Antibody Fv variants against the pyocin activator protein PrtN

The target is the pyocin activator protein PrtN from Moraxellaceae, possibly just one domain of it. The site consists mainly of a helix rich in basic and polar residues, together with the loops on either side.

Target sequence: MNSLNSEFTLYSMLTMRYQAPVVQLEIILKDYFPHMNKQSANKRASRQDLPFPVFKSDNSQKSPYLVDLKEFSIYLYKQSQISAKDWRSLHE

Starting Fv: VH: QVQLVQSGAEVKKPGASVKVSCKGSGYIFTAKPIHWVRQAPGQRLEWIGEIIPAMNFAKYNQKFKGRVTLTVDISASTAYMELSSLRSEDTAVYYCARANDDDPLTKFDIWGQGTLVTVSS VL: DVVMTQSPLSLPVTPGEPASISCRSSQSLRFDDDTYLLNWYLQKPGQSPQLLIYGASNRASGVPDRFSGSGSGTDFTLKISRVEAEDVGVYYCMQNVKTPDTFGQGTKVEIK

Predicted complex (target, then binder):
């Protein structure tokens, strides 16, 4: 399985889970990074200090940060490949 | 008790590399970021970078421009800072610090004891 | 980079008297309407830094109430209402509103 097929599969499953191509950062954090609180994540988002890009739909300071699931799938796939290489090295 | 314990002092020649370890205990290691800060003799504190163990994500002060690498070993609850192409001006005490960022008021609430790195020819 | 400037750089004090340390930033440290990302640390002789004040005015756990922080925008102050012998060391302000995080030069407080 090449990386393009695996990334597309992951992206497709994420969009099916959330029933949208774009999801609020808070929702992603609750599902994938439950130890990180919303206010601290918003500070990181304002500095582009997260490992995946985030954006706002308008210029309002109070608008939530949003995550493009395509970009988030790229991040998740990259992390899974690192872990898979580690696992294979230990069990090869 | 929450603590960060660093590896011992190092003496290096110019051009070499050093890798400093920072072992966390008494808390969930992946729950909080680790920052690295140094202090050259008689100088102010200088931020090197941070690593978020849960995301395996590091961010660096551009002053160190490709010479620094931050990593973690989650199974050992240990963070590492590697600094390459050492110069005499890299002589400093290197600290790791835990960031408590339960709110946006991120603060370094726990510090390691410091690791002296001496670079001399 | 955000430049942090402290004054004075050296502060000899008589025990029991107040002390005041100023910190100025080259740009606003405001994160939102009520939040300033300015911390104060104390480095006692031969020790690692320790957190005193975060968010400009909040005392860290275990810090005596003789320490107080204030300020907004670009101008911040740390006050010690009655200096004690254990308060000697170098005081640093730090900002984390912009990467890289930056520290002031330090203010050395010592007993005269």
């Amino acid at each position: 399985m090449n990386s393009l097929n695996s990334e597309f599969t992951l992206y497709s499953m994420l969009t099916m889970r959330y029933q949208a191509p774009v999801v609020q950062l808070e929702i992603i954090l609750k599902d994938y990074f439950p130890h990180m609180n919303k206010q601290s994540a918003n500070k990181r988002a304002s500095r582009q200090d997260l490992p995946f890009p985030v954006f706002k739909s308008d210029n309002s300071q109070k608008s939530p940060y949003l995550v493009d699931l395509k970009e988030f799938s790229i991040y998740l796939y990259k992390q899974s490949q690192i872990s898979a290489k580690d696992w294979r090295s230990l069990h090869e | 008790q929450v603590q960060l314990v660093q590896s011992g002092a190092e003496v290096k020649k110019p051009g070499a590399s050093v890798k400093v370890s920072c072992k966390g205990s008494g808390y969930i290691f992946t729950a909080k970021p680790i920052h690295w800060v140094r202090q050259a003799p008689g100088q102010r504190l200088e931020w090197i970078g941070e690593i978020i163990p849960a995301m395996n994500f590091a961010k660096y002060n551009q002053k160190f421009k490709g010479r620094v690498t931050l990593t973690v070993d989650i199974s050992a609850s240990t963070a590492y800072m590697e600094l390459s192409s050492l110069r005499s001006e890299d002589t400093a005490v290197y600290y790791c610090a835990r960031a408590n960022d339960d709110d946006p008021l991120t603060k370094f609430d726990i510090w390691g004891q410091g690791t002296l790195v001496t670079v001399s020819s | 980079d955000v430049v942090m400037t402290q004054s004075p750089l050296s502060l000899p004090v008589t025990p029991g008297e107040p002390a005041s340390i100023s910190c100025r930033s080259s740009q606003s440290l405001r994160f939102d309407d009520d939040t300033y990302l300015l911390n104060w640390y104390l480095q006692k002789p031969g020790q690692s830094p320790q957190l005193l004040i975060y968010g400009a005015s909040n005392r860290a756990s275990g810090v005596p109430d003789r320490f107080s922080g204030s300020g907004s925008g670009t101008d911040f102050t740390l006050k010690i209402s009655r200096v004690e012998a254990e308060d000697v060391g170098v005081y640093y302000c730090m900002q984390n509103v912009k990467t890289p995080d930056t520290f002031g030069q330090g203010t050395k407080v010592e007993i005269k």

All structures and binding effects here are predicted by computer, and none has been measured in a lab. Binder residues are marked HC (heavy chain) or LC (light chain) and numbered sequentially along each chain; unmarked residues belong to the target. Each mutant is compared with the parent sequence, meaning the best design so far.

1. With HC Phe57Asp, predicted association with the target seems to deteriorate. In the parent, this CDR-H2 ring rests against Asp49, Leu50 and Pro51. The mutant cannot be placed reliably, so its contacts are unknown, but losing the ring and putting an acid near Asp49 are both plausible costs. The parent sequence stays.

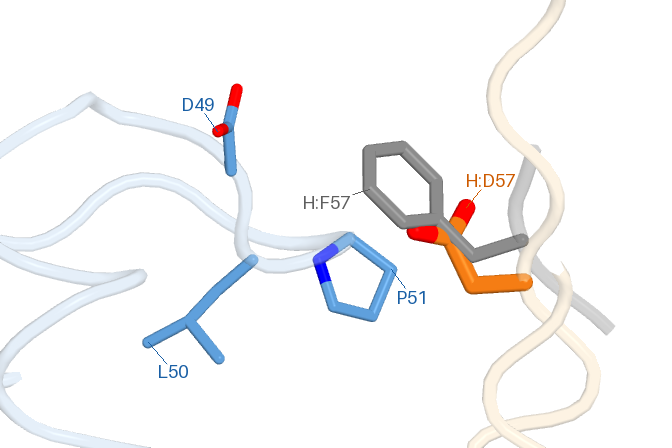
HC Phe57Asp beside target Asp49, Leu50 and Pro51, with the old side chain gray, the new one orange and target residues blue. Throughout, dashed lines are the polar contacts of just the one model drawn; the text counts only contacts that most of the models share.

2. The HC Thr30Asn + LC Val97Trp variant is predicted to bind about as well as the parent. The new CDR-H1 asparagine only grazes His35, and the CDR-L3 tryptophan, despite its bulk, brushes Arg47 just as valine does. Neither is kept.

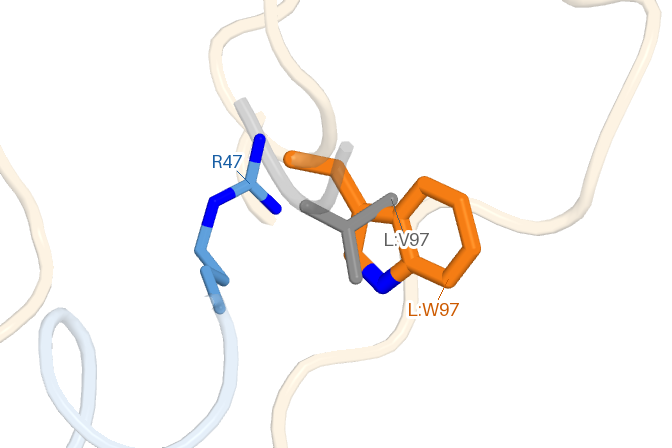
LC Val97Trp beside target Arg47.

3. Modelling places LC Leu37Val level with the parent sequence. Both side chains lie against Lys43 from CDR-L1, so a shorter aliphatic group apparently suffices without adding anything. Leucine stays.

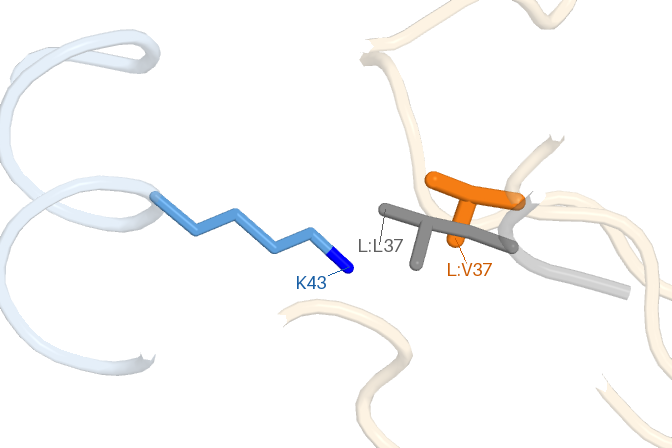
LC Leu37Val beside target Lys43.

4. The prediction for HC Ala31Ser + LC Phe31Val: a neutral change. The serine scarcely reaches His35, while the valine gives up the ring's contact with Lys43. CDR-H3 also loses backbone hydrogen bonds to Ser40 and Lys43. The contacts don't explain why these losses are tolerated, and the parent is unchanged.

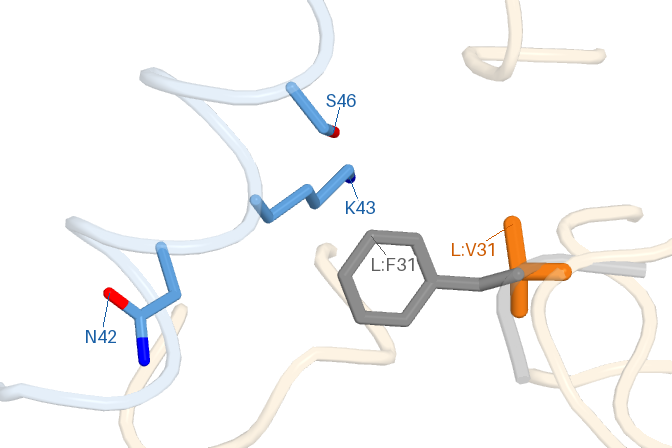
LC Phe31Val with target Asn42, Lys43 and Ser46.

5. With HC Ala54Glu, modelled association seems to improve. Alanine at this CDR-H2 position only skims Phe33. Glutamate extends along Phe33 and His35 and hydrogen bonds to both the backbone and side chain of His35, so it probably helps by combining reach with a hydrogen bond acceptor. Nearby, HC Ala31 now meets His35 and HC Asn56 bonds to Gln79, although LC Leu37 loses touch with Lys43. This becomes the parent sequence.

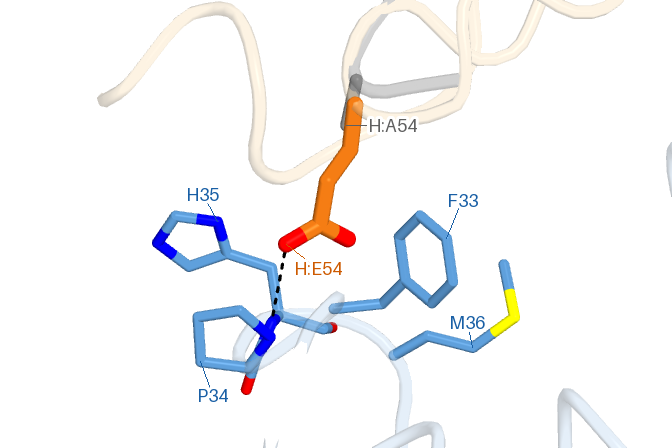
HC Ala54Glu with target Phe33, Pro34, His35 and Met36.

6. The HC Pro33Ala + LC Asn96Asp variant is expected to bind about equally well. Either residue at HC position 33 makes only marginal contact with Arg44. In CDR-L3, the aspartate replaces a hydrogen bond to Lys43 with salt bridges to Lys43 and Arg47, but CDR-H3 loses hydrogen bonds to Ser40 and Lys43. Neither mutation is carried forward.

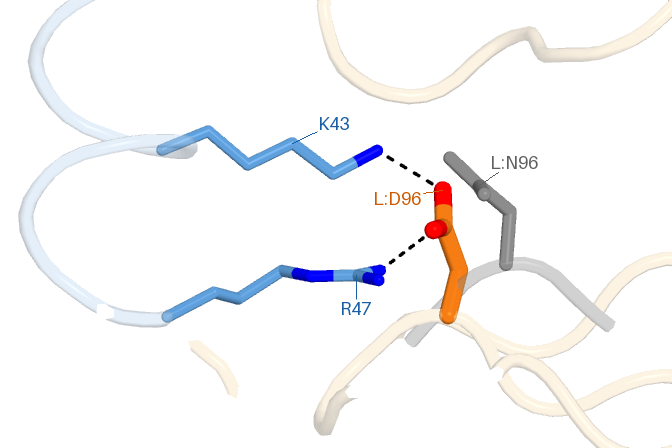
LC Asn96Asp with target Lys43 and Arg47.

7. On its own, LC Asn96Asp is computed to be level with the parent sequence. The same salt bridges form. However, HC Lys107 now sits near the like charges of Lys43 and Arg47, and the hydrogen bonds from HC Thr106 to Lys43 and HC Asp101 to Ser40 disappear. Gains and losses may cancel, and the parent stays.

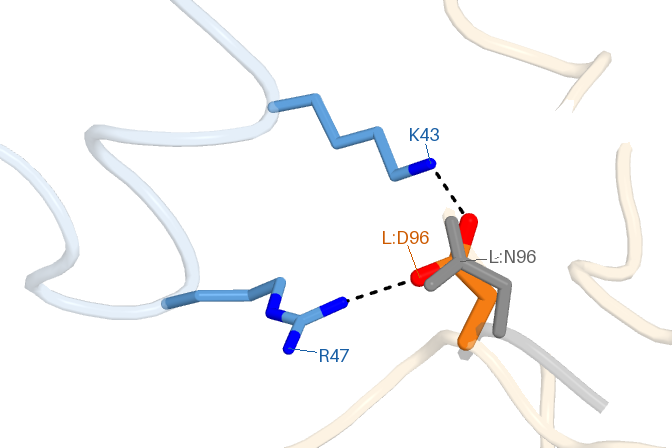
The single mutation LC Asn96Asp beside target Lys43 and Arg47.

8. In summary, HC Phe57Tyr + HC Asp103Asn is predicted to be neutral. Tyrosine covers Asp49, Leu50 and Pro51 as phenylalanine does, which, alongside mutant 1, suggests that the ring is what matters. The CDR-H3 mutation merely trades a glancing contact with Asn37 for one with Gln39. Neither is retained.

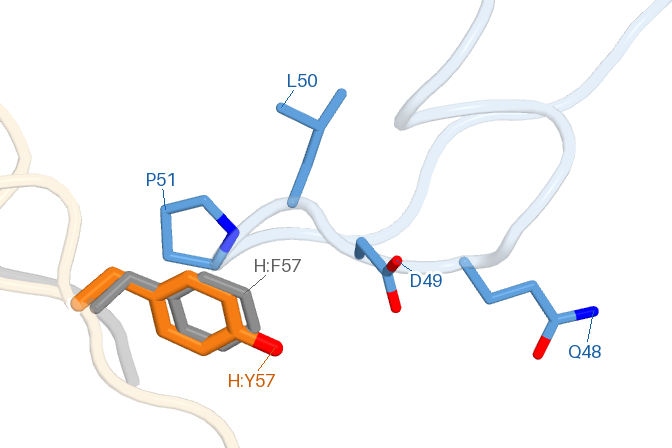
HC Phe57Tyr with target Gln48, Asp49, Leu50 and Pro51.

9. With HC Ile28Met + HC Glu54Val, predicted association seems to weaken. Methionine loses a faint contact with His35, and valine keeps none of glutamate's packing or hydrogen bonds. Neighbouring contacts with His35, Met36 and Gln79 go too. The missing glutamate is the likelier cause, though the pair doesn't isolate it. The parent stands.

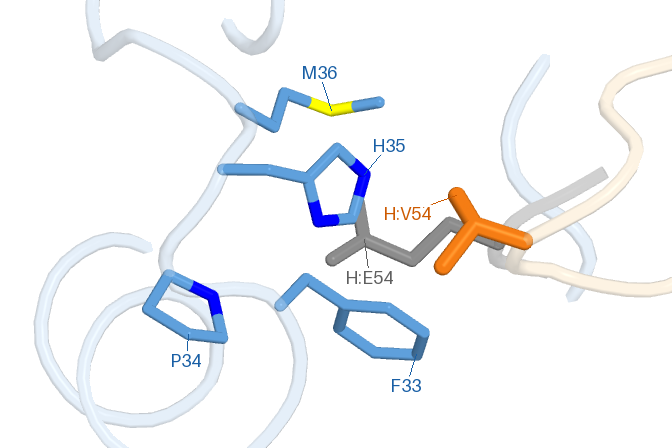
HC Glu54Val with target Phe33, Pro34, His35 and Met36.

10. The HC Phe57Tyr + LC Asn96Asp variant probably binds about equally, according to the model. Tyrosine keeps Leu50 and Pro51 but not Asp49. The aspartate again forms its salt bridges, with the same lost hydrogen bonds and close approach of HC Lys107. The combination is not kept.

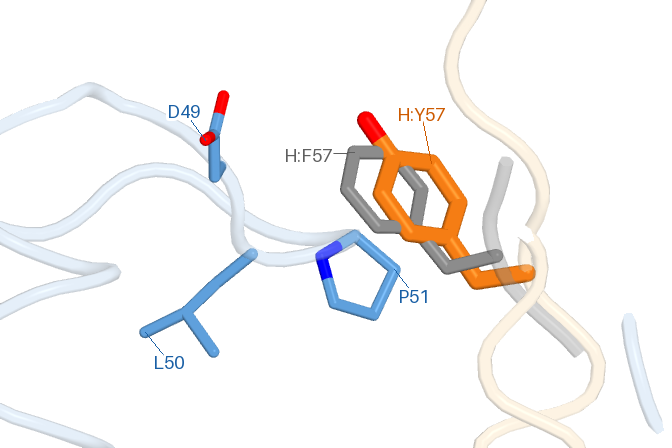
HC Phe57Tyr with target Asp49, Leu50 and Pro51.

11. Modelling places HC Thr30Ile + HC Asp101Ser above the parent sequence. In CDR-H1, isoleucine settles against His35, which threonine only grazes. In CDR-H3, aspartate's salt bridge to Arg44 and side-chain bond to Ser40 give way to backbone hydrogen bonds with Asn37 and Ser40. Better nonpolar packing, a better seated loop, or both could be responsible. Both mutations join the parent.

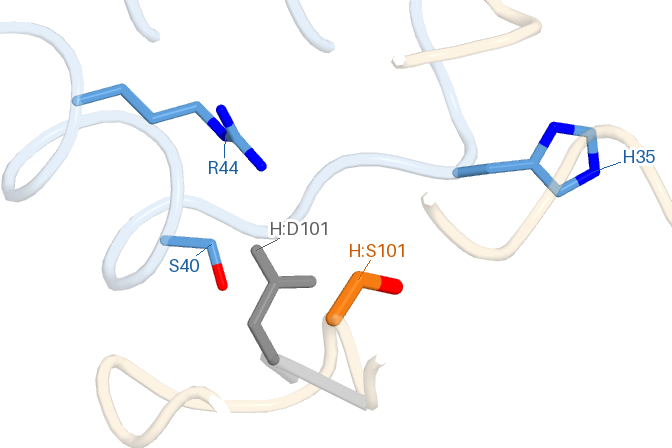
HC Asp101Ser with target His35, Ser40 and Arg44.

12. The prediction for LC Phe31Tyr + LC Asn96Asp: an improvement. Tyrosine keeps the ring against Lys43 and adds a hydrogen bond to its backbone, while the aspartate pairs with Lys43 and Arg47. Since the aspartate alone is neutral in an earlier parent, the new hydroxyl is a tempting explanation, but tyrosine is never tested alone and the two may cooperate. Both are carried forward.

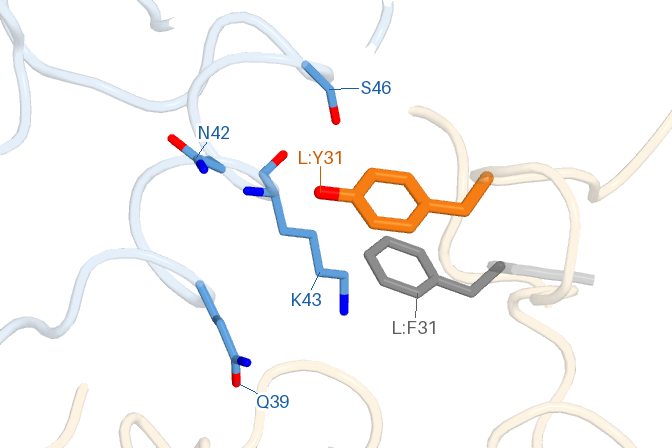
LC Phe31Tyr with target Gln39, Asn42, Lys43 and Ser46.

13. With HC Glu54Tyr + LC Asp33Thr, computed association seems to deteriorate. Tyrosine lies against Phe33, His35 and Met36 but lacks the hydrogen bonds that glutamate makes in this parent to the His35 and Met36 backbone. LC position 33 only brushes Gln61 either way, so the likely lesson is that packing cannot replace those bonds. The parent stays.

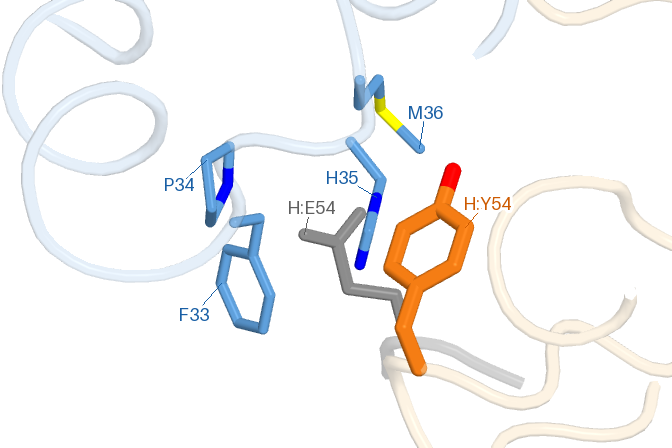
HC Glu54Tyr with target Phe33, Pro34, His35 and Met36.

14. The HC Ile30Ser + HC Glu54Asn variant is predicted to bind far worse. Both parent residues engage His35, and neither smaller replacement holds any lasting contact. HC Ala31 also leaves His35, HC Ile52 leaves Met36, and HC Ser101 loses its bond to Asn37. Removing two supports from one target loop may explain the size of the drop. Both mutations are discarded.

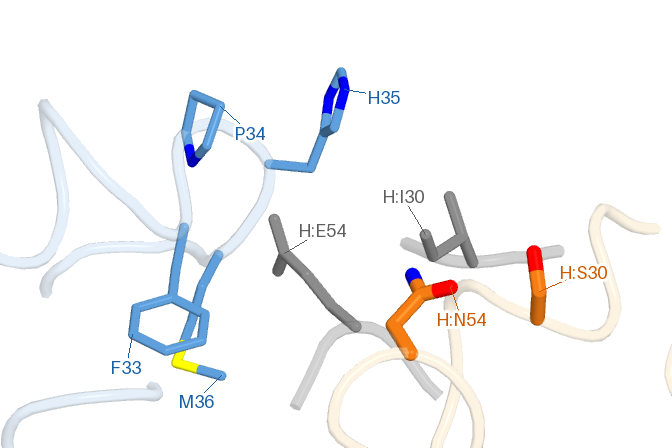
HC Ile30Ser + HC Glu54Asn with target Phe33, Pro34, His35 and Met36.

15. Modelling places HC Glu54Ile + HC Asn56Ile far below the parent sequence. HC Ile54 still contacts Phe33 and His35, but its side chain cannot hydrogen bond, and HC Ile56 loses the bond to Gln79. Stripping CDR-H2 of two polar anchors probably accounts for the result, though their shares are unknown. Neither mutation is kept.

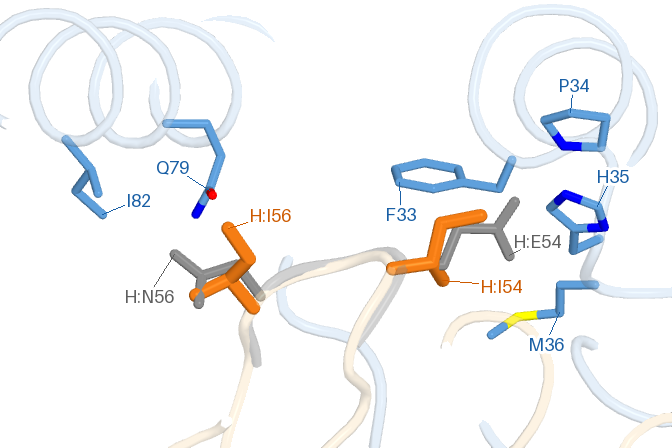
HC Glu54Ile + HC Asn56Ile with target Phe33 through Met36, Gln79 and Ile82.

The best design overall is mutant 12, which carries HC Thr30Ile + HC Ala54Glu + HC Asp101Ser + LC Phe31Tyr + LC Asn96Asp. It is predicted to bind far better than the start, with a confidently modelled interface.

Final Fv: VH: QVQLVQSGAEVKKPGASVKVSCKGSGYIFIAKPIHWVRQAPGQRLEWIGEIIPEMNFAKYNQKFKGRVTLTVDISASTAYMELSSLRSEDTAVYYCARANSDDPLTKFDIWGQGTLVTVSS VL: DVVMTQSPLSLPVTPGEPASISCRSSQSLRYDDDTYLLNWYLQKPGQSPQLLIYGASNRASGVPDRFSGSGSGTDFTLKISRVEAEDVGVYYCMQDVKTPDTFGQGTKVEIK

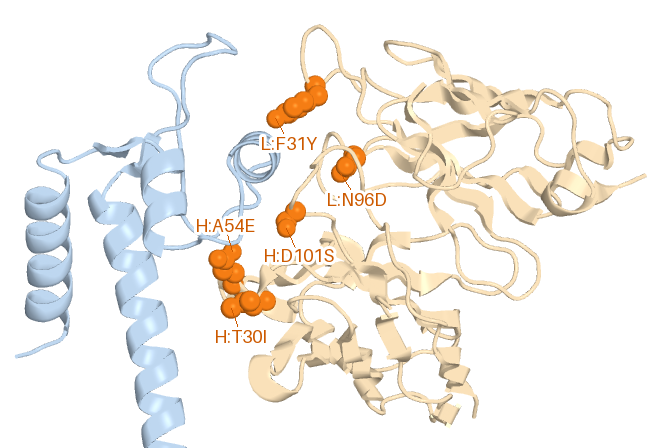
The final complex, with the target pale blue, the binder pale orange and side chains that differ from the start as orange spheres.

So what does PrtN want from a binder? The predictions most clearly favor glutamate at HC 54, reaching the backbone of His35 and Met36. Around it, the best design has nonpolar HC Ile30 against His35 and polar HC Asn56 bonded to Gln79. The Leu50 and Pro51 patch suits an aromatic ring at HC 57, either phenylalanine or tyrosine, beside HC Met55.

Along the basic helix, the predictions favor LC Tyr31 together with LC Asp96 at Lys43 and Arg47, and small, polar HC Ser101 near Ser40, tested only with HC Ile30. HC Glu50 and LC Asp101 supply salt bridges to Arg44 and Arg47 respectively, though neither is varied. The models argue against an aspartate at HC 57, against shorter or hydrophobic replacements for HC Glu54, and against assuming that an extra salt bridge or more bulk at the rim will help by itself.